# Designing a minibinder against a Microbacteriaceae Fe-S oxidoreductase

Target, the Fe-S oxidoreductase: MSLGLSIGRAARDAVRVQAGAGFAVATAGAKLWGRMLGGSFRKHGELTVVSDLPKWAFGRGGTCVGGVVLSNRELNDTVLEHEDVHRKQWRRYGLLFIPMYFAAGIDPLQNRFEIEADLVKGGYVKAR

Starting binder: NEALKAVVKLEISLTKKAAQKIIRRMRERDDVDDDERERDRDQLQFLIFGLFLQFALYKLVSQ

Predicted starting complex, target first:
């Protein structure tokens, strides 16, 4: 057994616990934010979709926070497929996803998390 | 426990650094079109919201 396995196990367990708790906090916080701003709530599979939010707070594309997608307009199913990949990323990494996302790059076309979610479905690249 | 608190503190530190990068970029721009300004604002708002959530988590795990 390597010595690094014991140290890595402790760090991995801490990251795993924070991921579960962080996902719950992110989801609850996003729902609260959406309700405070008067959003229209609906379910789409595992996602909670909050639409009709103010433009000063949210853009026309979706913003995924935990299990919640926030937008100033209704999003179509293709965009929501993209956002569901982000839900899984949030579930896996918790609140650590936030710094990981920005460390992967500010340009969404080169960001591995956006590429995983499909750049065409997300509206970053035109469909052929 | 102490490992969990340390991981959450690291999350906060890294998120603050990302926000500082965005603020520096916004401050140093010579000309800014409306789309780029809006994107920077949205990214900063997201990071600030993220810091709030991370702080809430830190308080919970420190109980």

All structures and changes in binding described here are computed predictions, not measurements.

## Design 1: p.Arg25Gln + p.Phe46Met

Problem: With the starting binder as the reference, what does p.Arg25Gln + p.Phe46Met do?

Solution: The pair is predicted to be tolerated, and the reference stays. On binder helix 1, Gln25 meets target Ile106 as arginine does. On helix 2, Met46 keeps target Val65 and Phe102 but loses Thr63, Trp90 and Ile98. New contacts elsewhere may compensate.

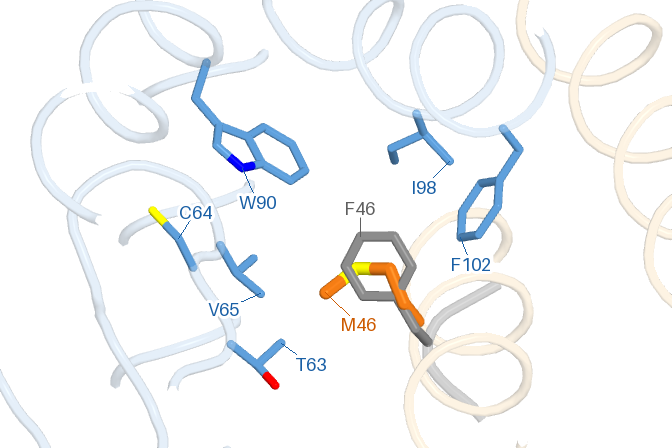
Substitution p.Phe46Met, with the old side chain gray, the new one orange and target residues, including Val65 and Phe102, blue. Here and below, any dashes link polar atoms that lie close in one sampled model; the discussion ignores those that don't recur across predictions.

## Design 2: p.Glu11Ala

Problem: How does p.Glu11Ala in helix 1 fare?

Solution: Predicted affinity decreases sharply. Binder Glu11 lies against target Leu95 and Leu96, whereas alanine reaches only Leu96. Despite its charged tip, glutamate has a nonpolar stem that probably helps cover these leucines.

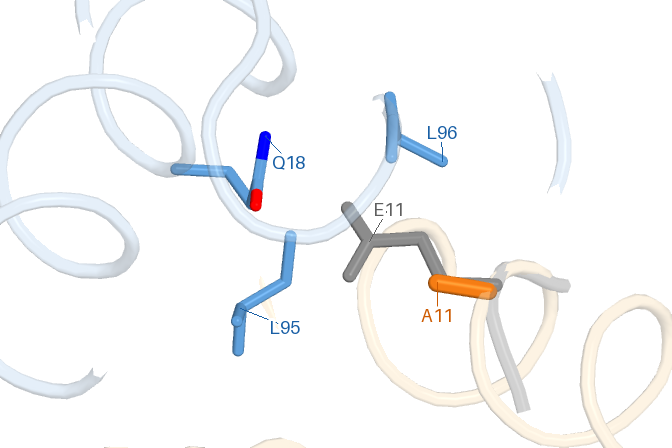
Substitution p.Glu11Ala beside target Gln18, Leu95 and Leu96.

## Design 3: p.Gln54Val

Problem: What follows from p.Gln54Val in helix 2?

Solution: It is expected to hurt badly. Binder Gln54 touches target Leu95 and hydrogen-bonds to its backbone. Valine's side chain cannot form that bond, which may explain why no reliable bound structure emerges.

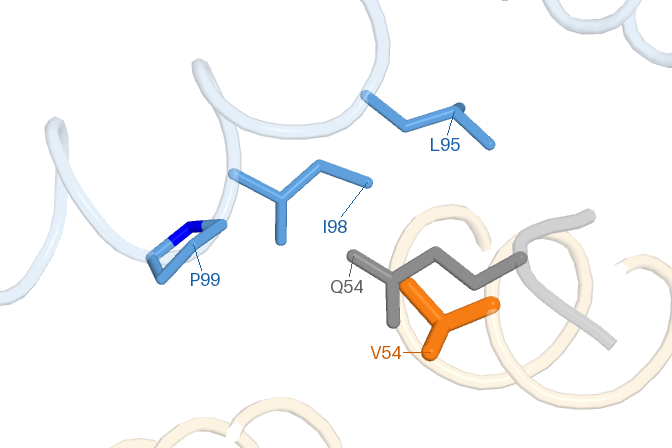
Substitution p.Gln54Val with target Leu95, Ile98 and Pro99.

## Design 4: p.Ile22Pro

Problem: Does p.Ile22Pro in helix 1 change binding?

Solution: It is predicted to be very damaging. Binder Ile22 only grazes target Ile106, yet the variant cannot be placed with confidence. Proline lacks the backbone NH that a helix needs, so it likely distorts the binder itself.

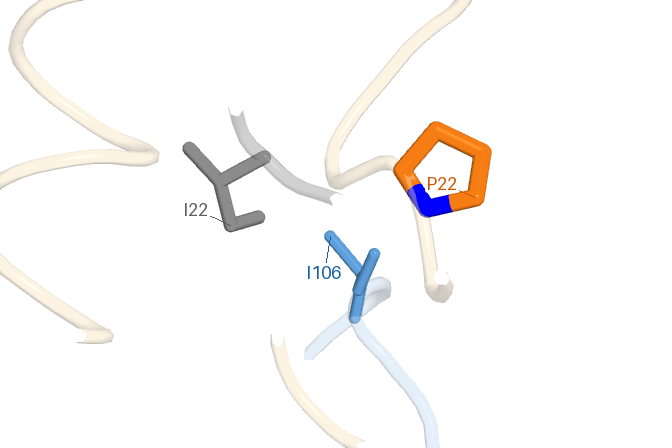
Substitution p.Ile22Pro, overlaid on the reference pose, near target Ile106.

## Design 5: p.Glu11Asn

Problem: What is the effect of p.Glu11Asn?

Solution: The modelled interaction gets much weaker. Binder Asn11 touches target Leu96 and Pro99 and hydrogen-bonds to the Leu95 backbone, while binder Gln54 loses its own bond there. The shorter side chain seems to rearrange the interface at a cost that new contacts do not repay.

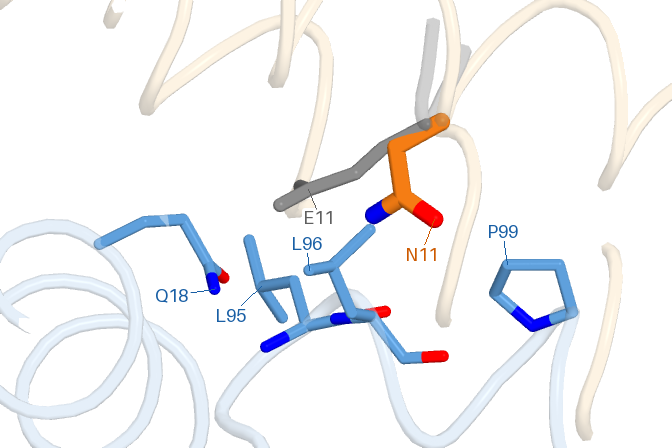
Substitution p.Glu11Asn among target Gln18, Leu95, Leu96 and Pro99.

## Design 6: p.Glu11Gln + p.Arg25Glu

Problem: How do the charge changes in p.Glu11Gln + p.Arg25Glu play out?

Solution: They are predicted to impair binding severely. Binder Gln11 keeps both target leucines and adds a hydrogen bond to target Gln18, while binder Glu25 scarcely reaches target Ile106. Either altered charge, or the looser packing, could be responsible.

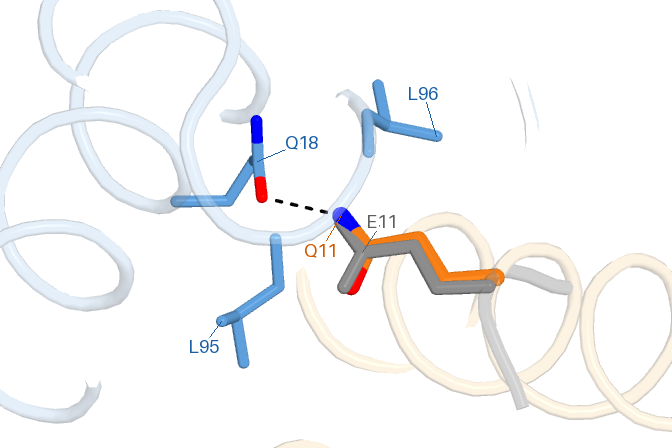
Substitution p.Glu11Gln with target Gln18, Leu95 and Leu96.

## Design 7: p.Val7Trp + p.Leu53Glu

Problem: What happens with p.Val7Trp + p.Leu53Glu, one on each helix?

Solution: Predicted affinity decreases steeply, and the bound arrangement becomes uncertain. In the reference, binder Val7 meets target Val15 and Gln18, and binder Leu53 meets target Val25, Ala26 and Leu95. Tryptophan may crowd the first site, or glutamate may bury a charge in the second.

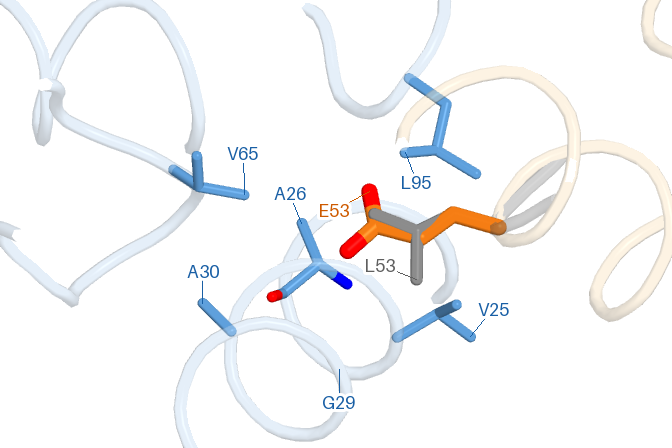
Substitution p.Leu53Glu facing target Val25, Ala26 and Leu95.

## Design 8: p.Val32Asp + p.Phe52Val

Problem: What does p.Val32Asp + p.Phe52Val, in the loop and helix 2 respectively, do?

Solution: The pair is expected to hurt. Neither position touches the target consistently, before or after, so contacts do not explain the result.

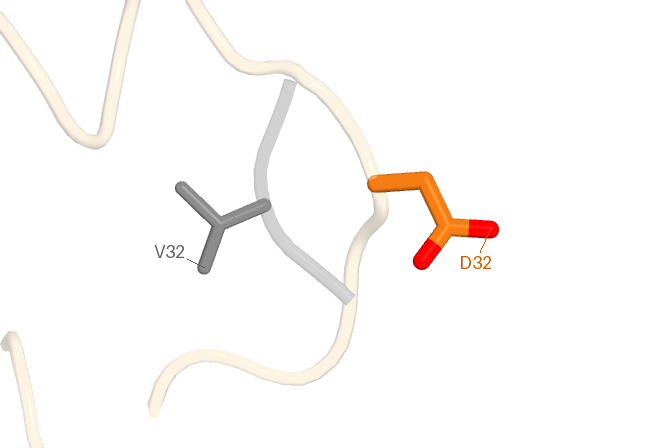
Substitution p.Val32Asp, with no target residue close enough to draw.

## Design 9: p.Glu11Ala + p.Gln54Leu

Problem: How does the less polar combination p.Glu11Ala + p.Gln54Leu compare?

Solution: The modelled interaction gets far weaker. Both positions leave target Leu95: binder Ala11 moves to target Pro99, and binder Leu54 to target Ile98, without the backbone hydrogen bond. Binder Leu4 and Val7 also lose contacts, suggesting that helix 1 shifts.

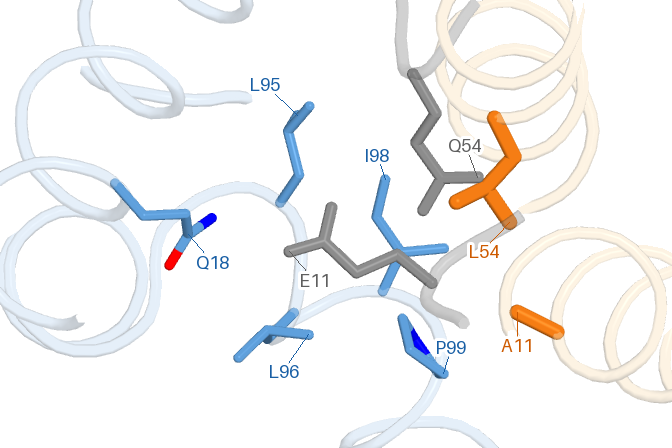
Substitutions p.Glu11Ala + p.Gln54Leu around target Leu95, Leu96, Ile98 and Pro99.

## Design 10: p.Gln54Arg

Problem: What comes of p.Gln54Arg?

Solution: It is predicted to be highly damaging, leaving no trustworthy model of the complex. Arginine can donate hydrogen bonds, but its length and charge probably keep it from replacing glutamine at the backbone of target Leu95.

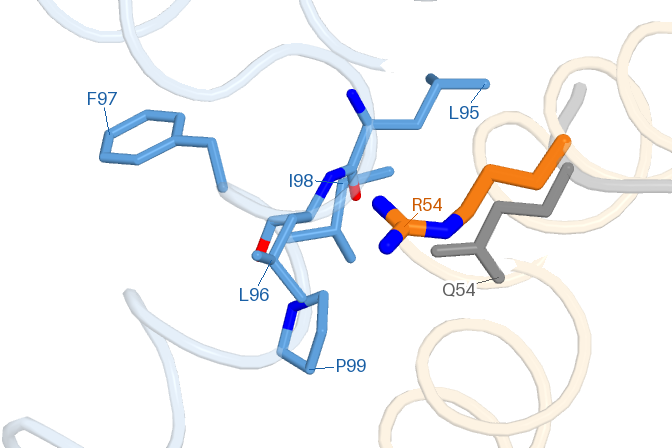
Substitution p.Gln54Arg, overlaid on the reference pose, beside target Leu95 through Pro99.

## Design 11: p.Lys9Ala + p.Asp30Pro

Problem: How does p.Lys9Ala + p.Asp30Pro, in helix 1 and the loop respectively, fare?

Solution: The pair is expected to help, and this design becomes the reference. Neither position holds a lasting target contact in either version, though binder Leu4 gains target Ala14. Alanine may steady the helix and proline may stiffen the loop, but neither is tested alone.

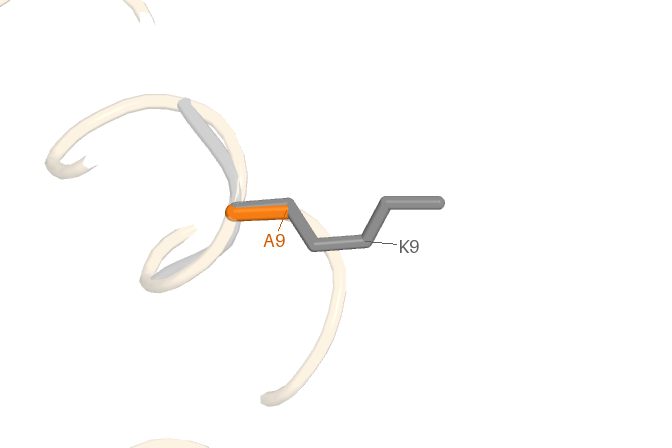
Substitution p.Lys9Ala, with no target residue within drawing range.

## Design 12: p.Glu11Arg

Problem: With binder Ala9 and Pro30 in place, what does p.Glu11Arg do?

Solution: Predicted affinity decreases greatly, and the binder finds no dependable placement. A longer, positive side chain apparently cannot take over glutamate's seat against target Leu95 and Leu96.

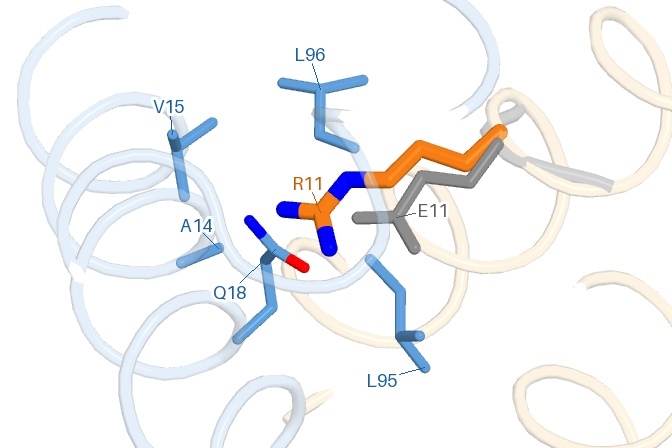
Substitution p.Glu11Arg, overlaid on the reference pose, near target Gln18, Leu95 and Leu96.

## Design 13: p.Glu11Ala

Problem: How does p.Glu11Ala behave in the current reference?

Solution: It is again predicted to impair binding, though less severely. As before, binder Ala11 keeps target Leu96 and loses Leu95. Binder Val7 also reaches target Leu96, seemingly without making up the difference.

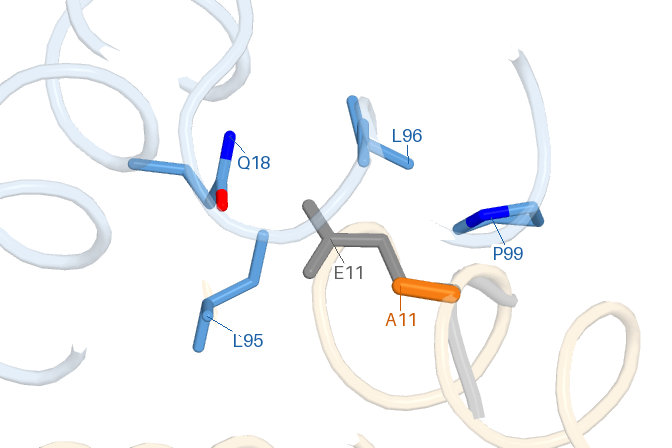
Substitution p.Glu11Ala with target Gln18, Leu95, Leu96 and Pro99.

## Design 14: p.Val7Ile + p.Phe49Trp

Problem: What do the larger side chains of p.Val7Ile + p.Phe49Trp change?

Solution: Predicted affinity stays about level, so neither is kept. Binder Ile7 adds target Ala14 and Gln18 to the existing Val15 contact. On helix 2, binder Trp49 retains target Trp33 but loses Gly29. Gains and losses may cancel.

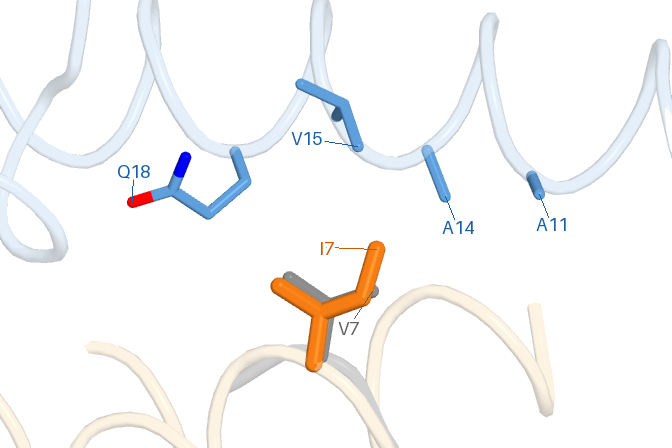
Substitution p.Val7Ile beside target Ala14, Val15 and Gln18.

## Design 15: p.Leu53Phe

Problem: What is the effect of an aromatic ring in p.Leu53Phe?

Solution: The modelled interaction gets weaker. Binder Phe53 keeps leucine's partners and adds target Gly29 and Val65, but binder Phe49 loses that same glycine. The ring may crowd its neighbour, so extra contacts need not mean a better fit.

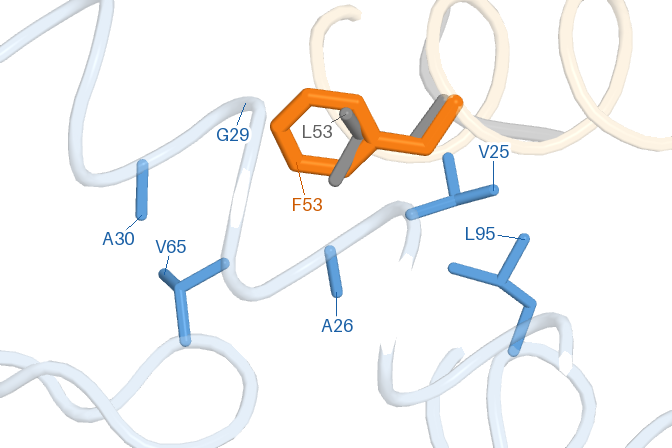
Substitution p.Leu53Phe among target Val25, Ala26, Gly29, Val65 and Leu95.

## Design 16: p.Asp42Asn + p.Phe46Ile

Problem: What follows from p.Asp42Asn + p.Phe46Ile in helix 2?

Solution: The pair is predicted to be tolerated but is not carried forward. Binder position 42 stays peripheral, brushing target Ala57 and Thr63 instead of Gly59. Binder Ile46 keeps only target Thr63 from phenylalanine's partners and adds Trp33, suggesting that the ring is dispensable.

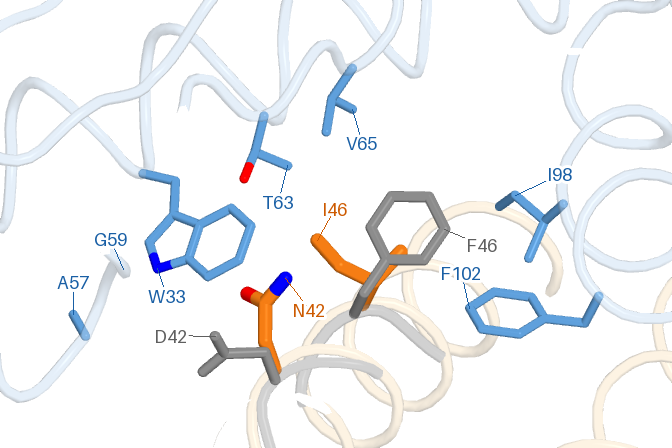
Substitutions p.Asp42Asn + p.Phe46Ile near target Trp33, Ala57, Gly59 and Thr63.

## Design 17: p.Glu38His + p.Phe46Leu

Problem: How does p.Glu38His + p.Phe46Leu, also in helix 2, compare?

Solution: Predicted binding hardly changes, and the reference stands. Binder His38 rests against target Arg60, replacing a salt bridge. Binder Leu46 retains only target Phe102, while binder Arg39 gains target Pro108, perhaps offsetting the losses.

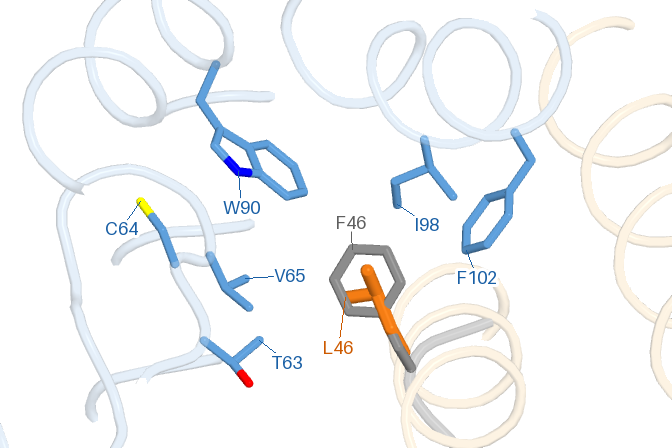
Substitution p.Phe46Leu with target Thr63, Val65, Trp90, Ile98 and Phe102.

## Design 18: p.Leu53Ile

Problem: Does the exchange of isomers in p.Leu53Ile matter?

Solution: It is expected to hurt greatly. Binder Ile53 still meets target Val25, Ala26 and Leu95, but binder Leu57 loses target Ala21. Branching nearer the backbone may alter how the helix sits, though this small contact change hardly explains so large an effect.

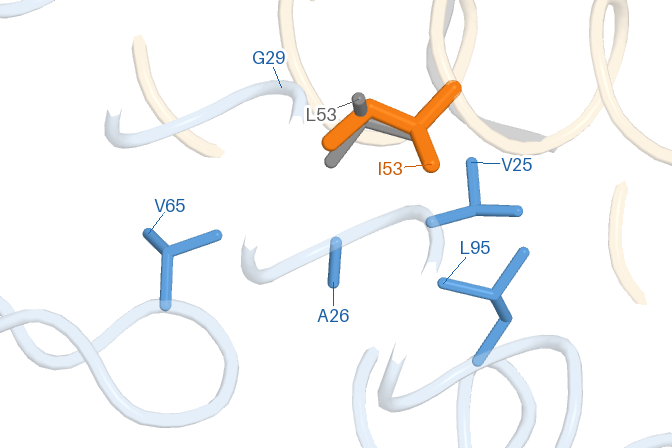
Substitution p.Leu53Ile facing target Val25, Ala26 and Leu95.

## Design 19: p.Ala19Val

Problem: What happens with p.Ala19Val in helix 1?

Solution: Predicted affinity increases, making this the reference. Neither alanine nor valine engages the target steadily. Elsewhere, binder Glu11 gains packing and a hydrogen bond with target Gln18, binder Lys21 gains target Phe102 as binder Phe46 loses it, and binder Phe49 loses target Gly29. Valine may act indirectly by adjusting how the helices pack.

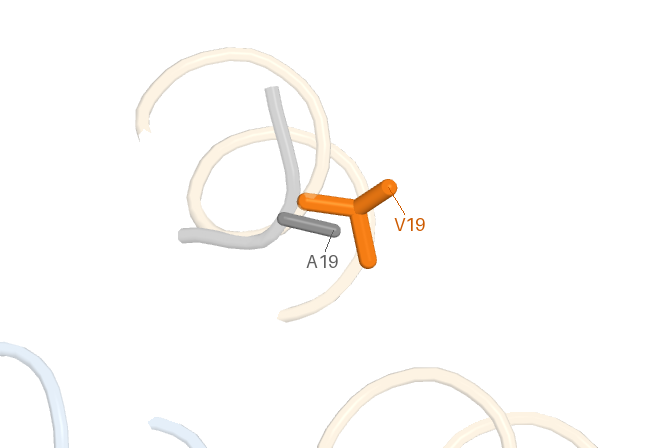
Substitution p.Ala19Val, with no target residue near enough to show.

## The resulting binder: p.Lys9Ala + p.Ala19Val + p.Asp30Pro

Best design overall: NEALKAVVALEISLTKKAVQKIIRRMRERPDVDDDERERDRDQLQFLIFGLFLQFALYKLVSQ

Together, these three substitutions are predicted to improve binding greatly over the start, and the interface is modelled with confidence.

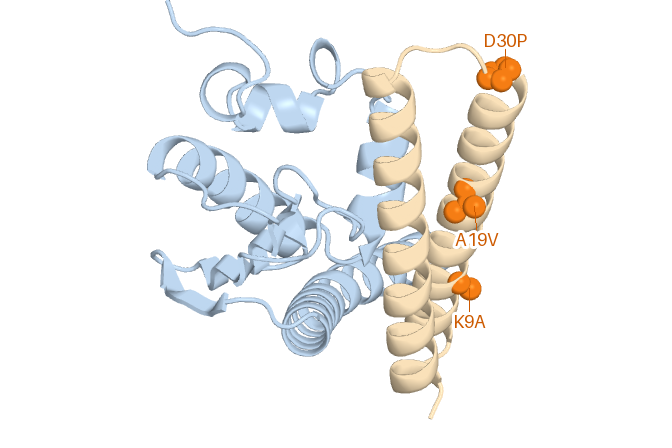
The whole final complex, with the target pale blue, the binder pale orange and side chains that differ from the start as orange spheres.

## What this target wants

The predictions favor keeping binder Glu11, Leu53 and Gln54 around target Leu95. Glutamate spans target Leu95 and Leu96 and bonds to Gln18, leucine fits the nonpolar patch at target Val25 and Ala26, and glutamine bonds to the target backbone.

Around them, the models favor nonpolar packing from binder Leu4, Val7, Leu14, Phe46, Leu47, Phe49 and Leu57. In paired substitutions, positions 7, 46 and 49 accept other hydrophobic side chains, and the salt bridge from binder Glu38 to target Arg60 appears replaceable. The predicted gains come from outside the contact surface, through binder Val19 and the Ala9 and Pro30 pair.

The predictions argue against proline within helix 1, against shortening or reversing the charge of binder Glu11, against replacing Gln54, and against reshaping Leu53, even into isoleucine.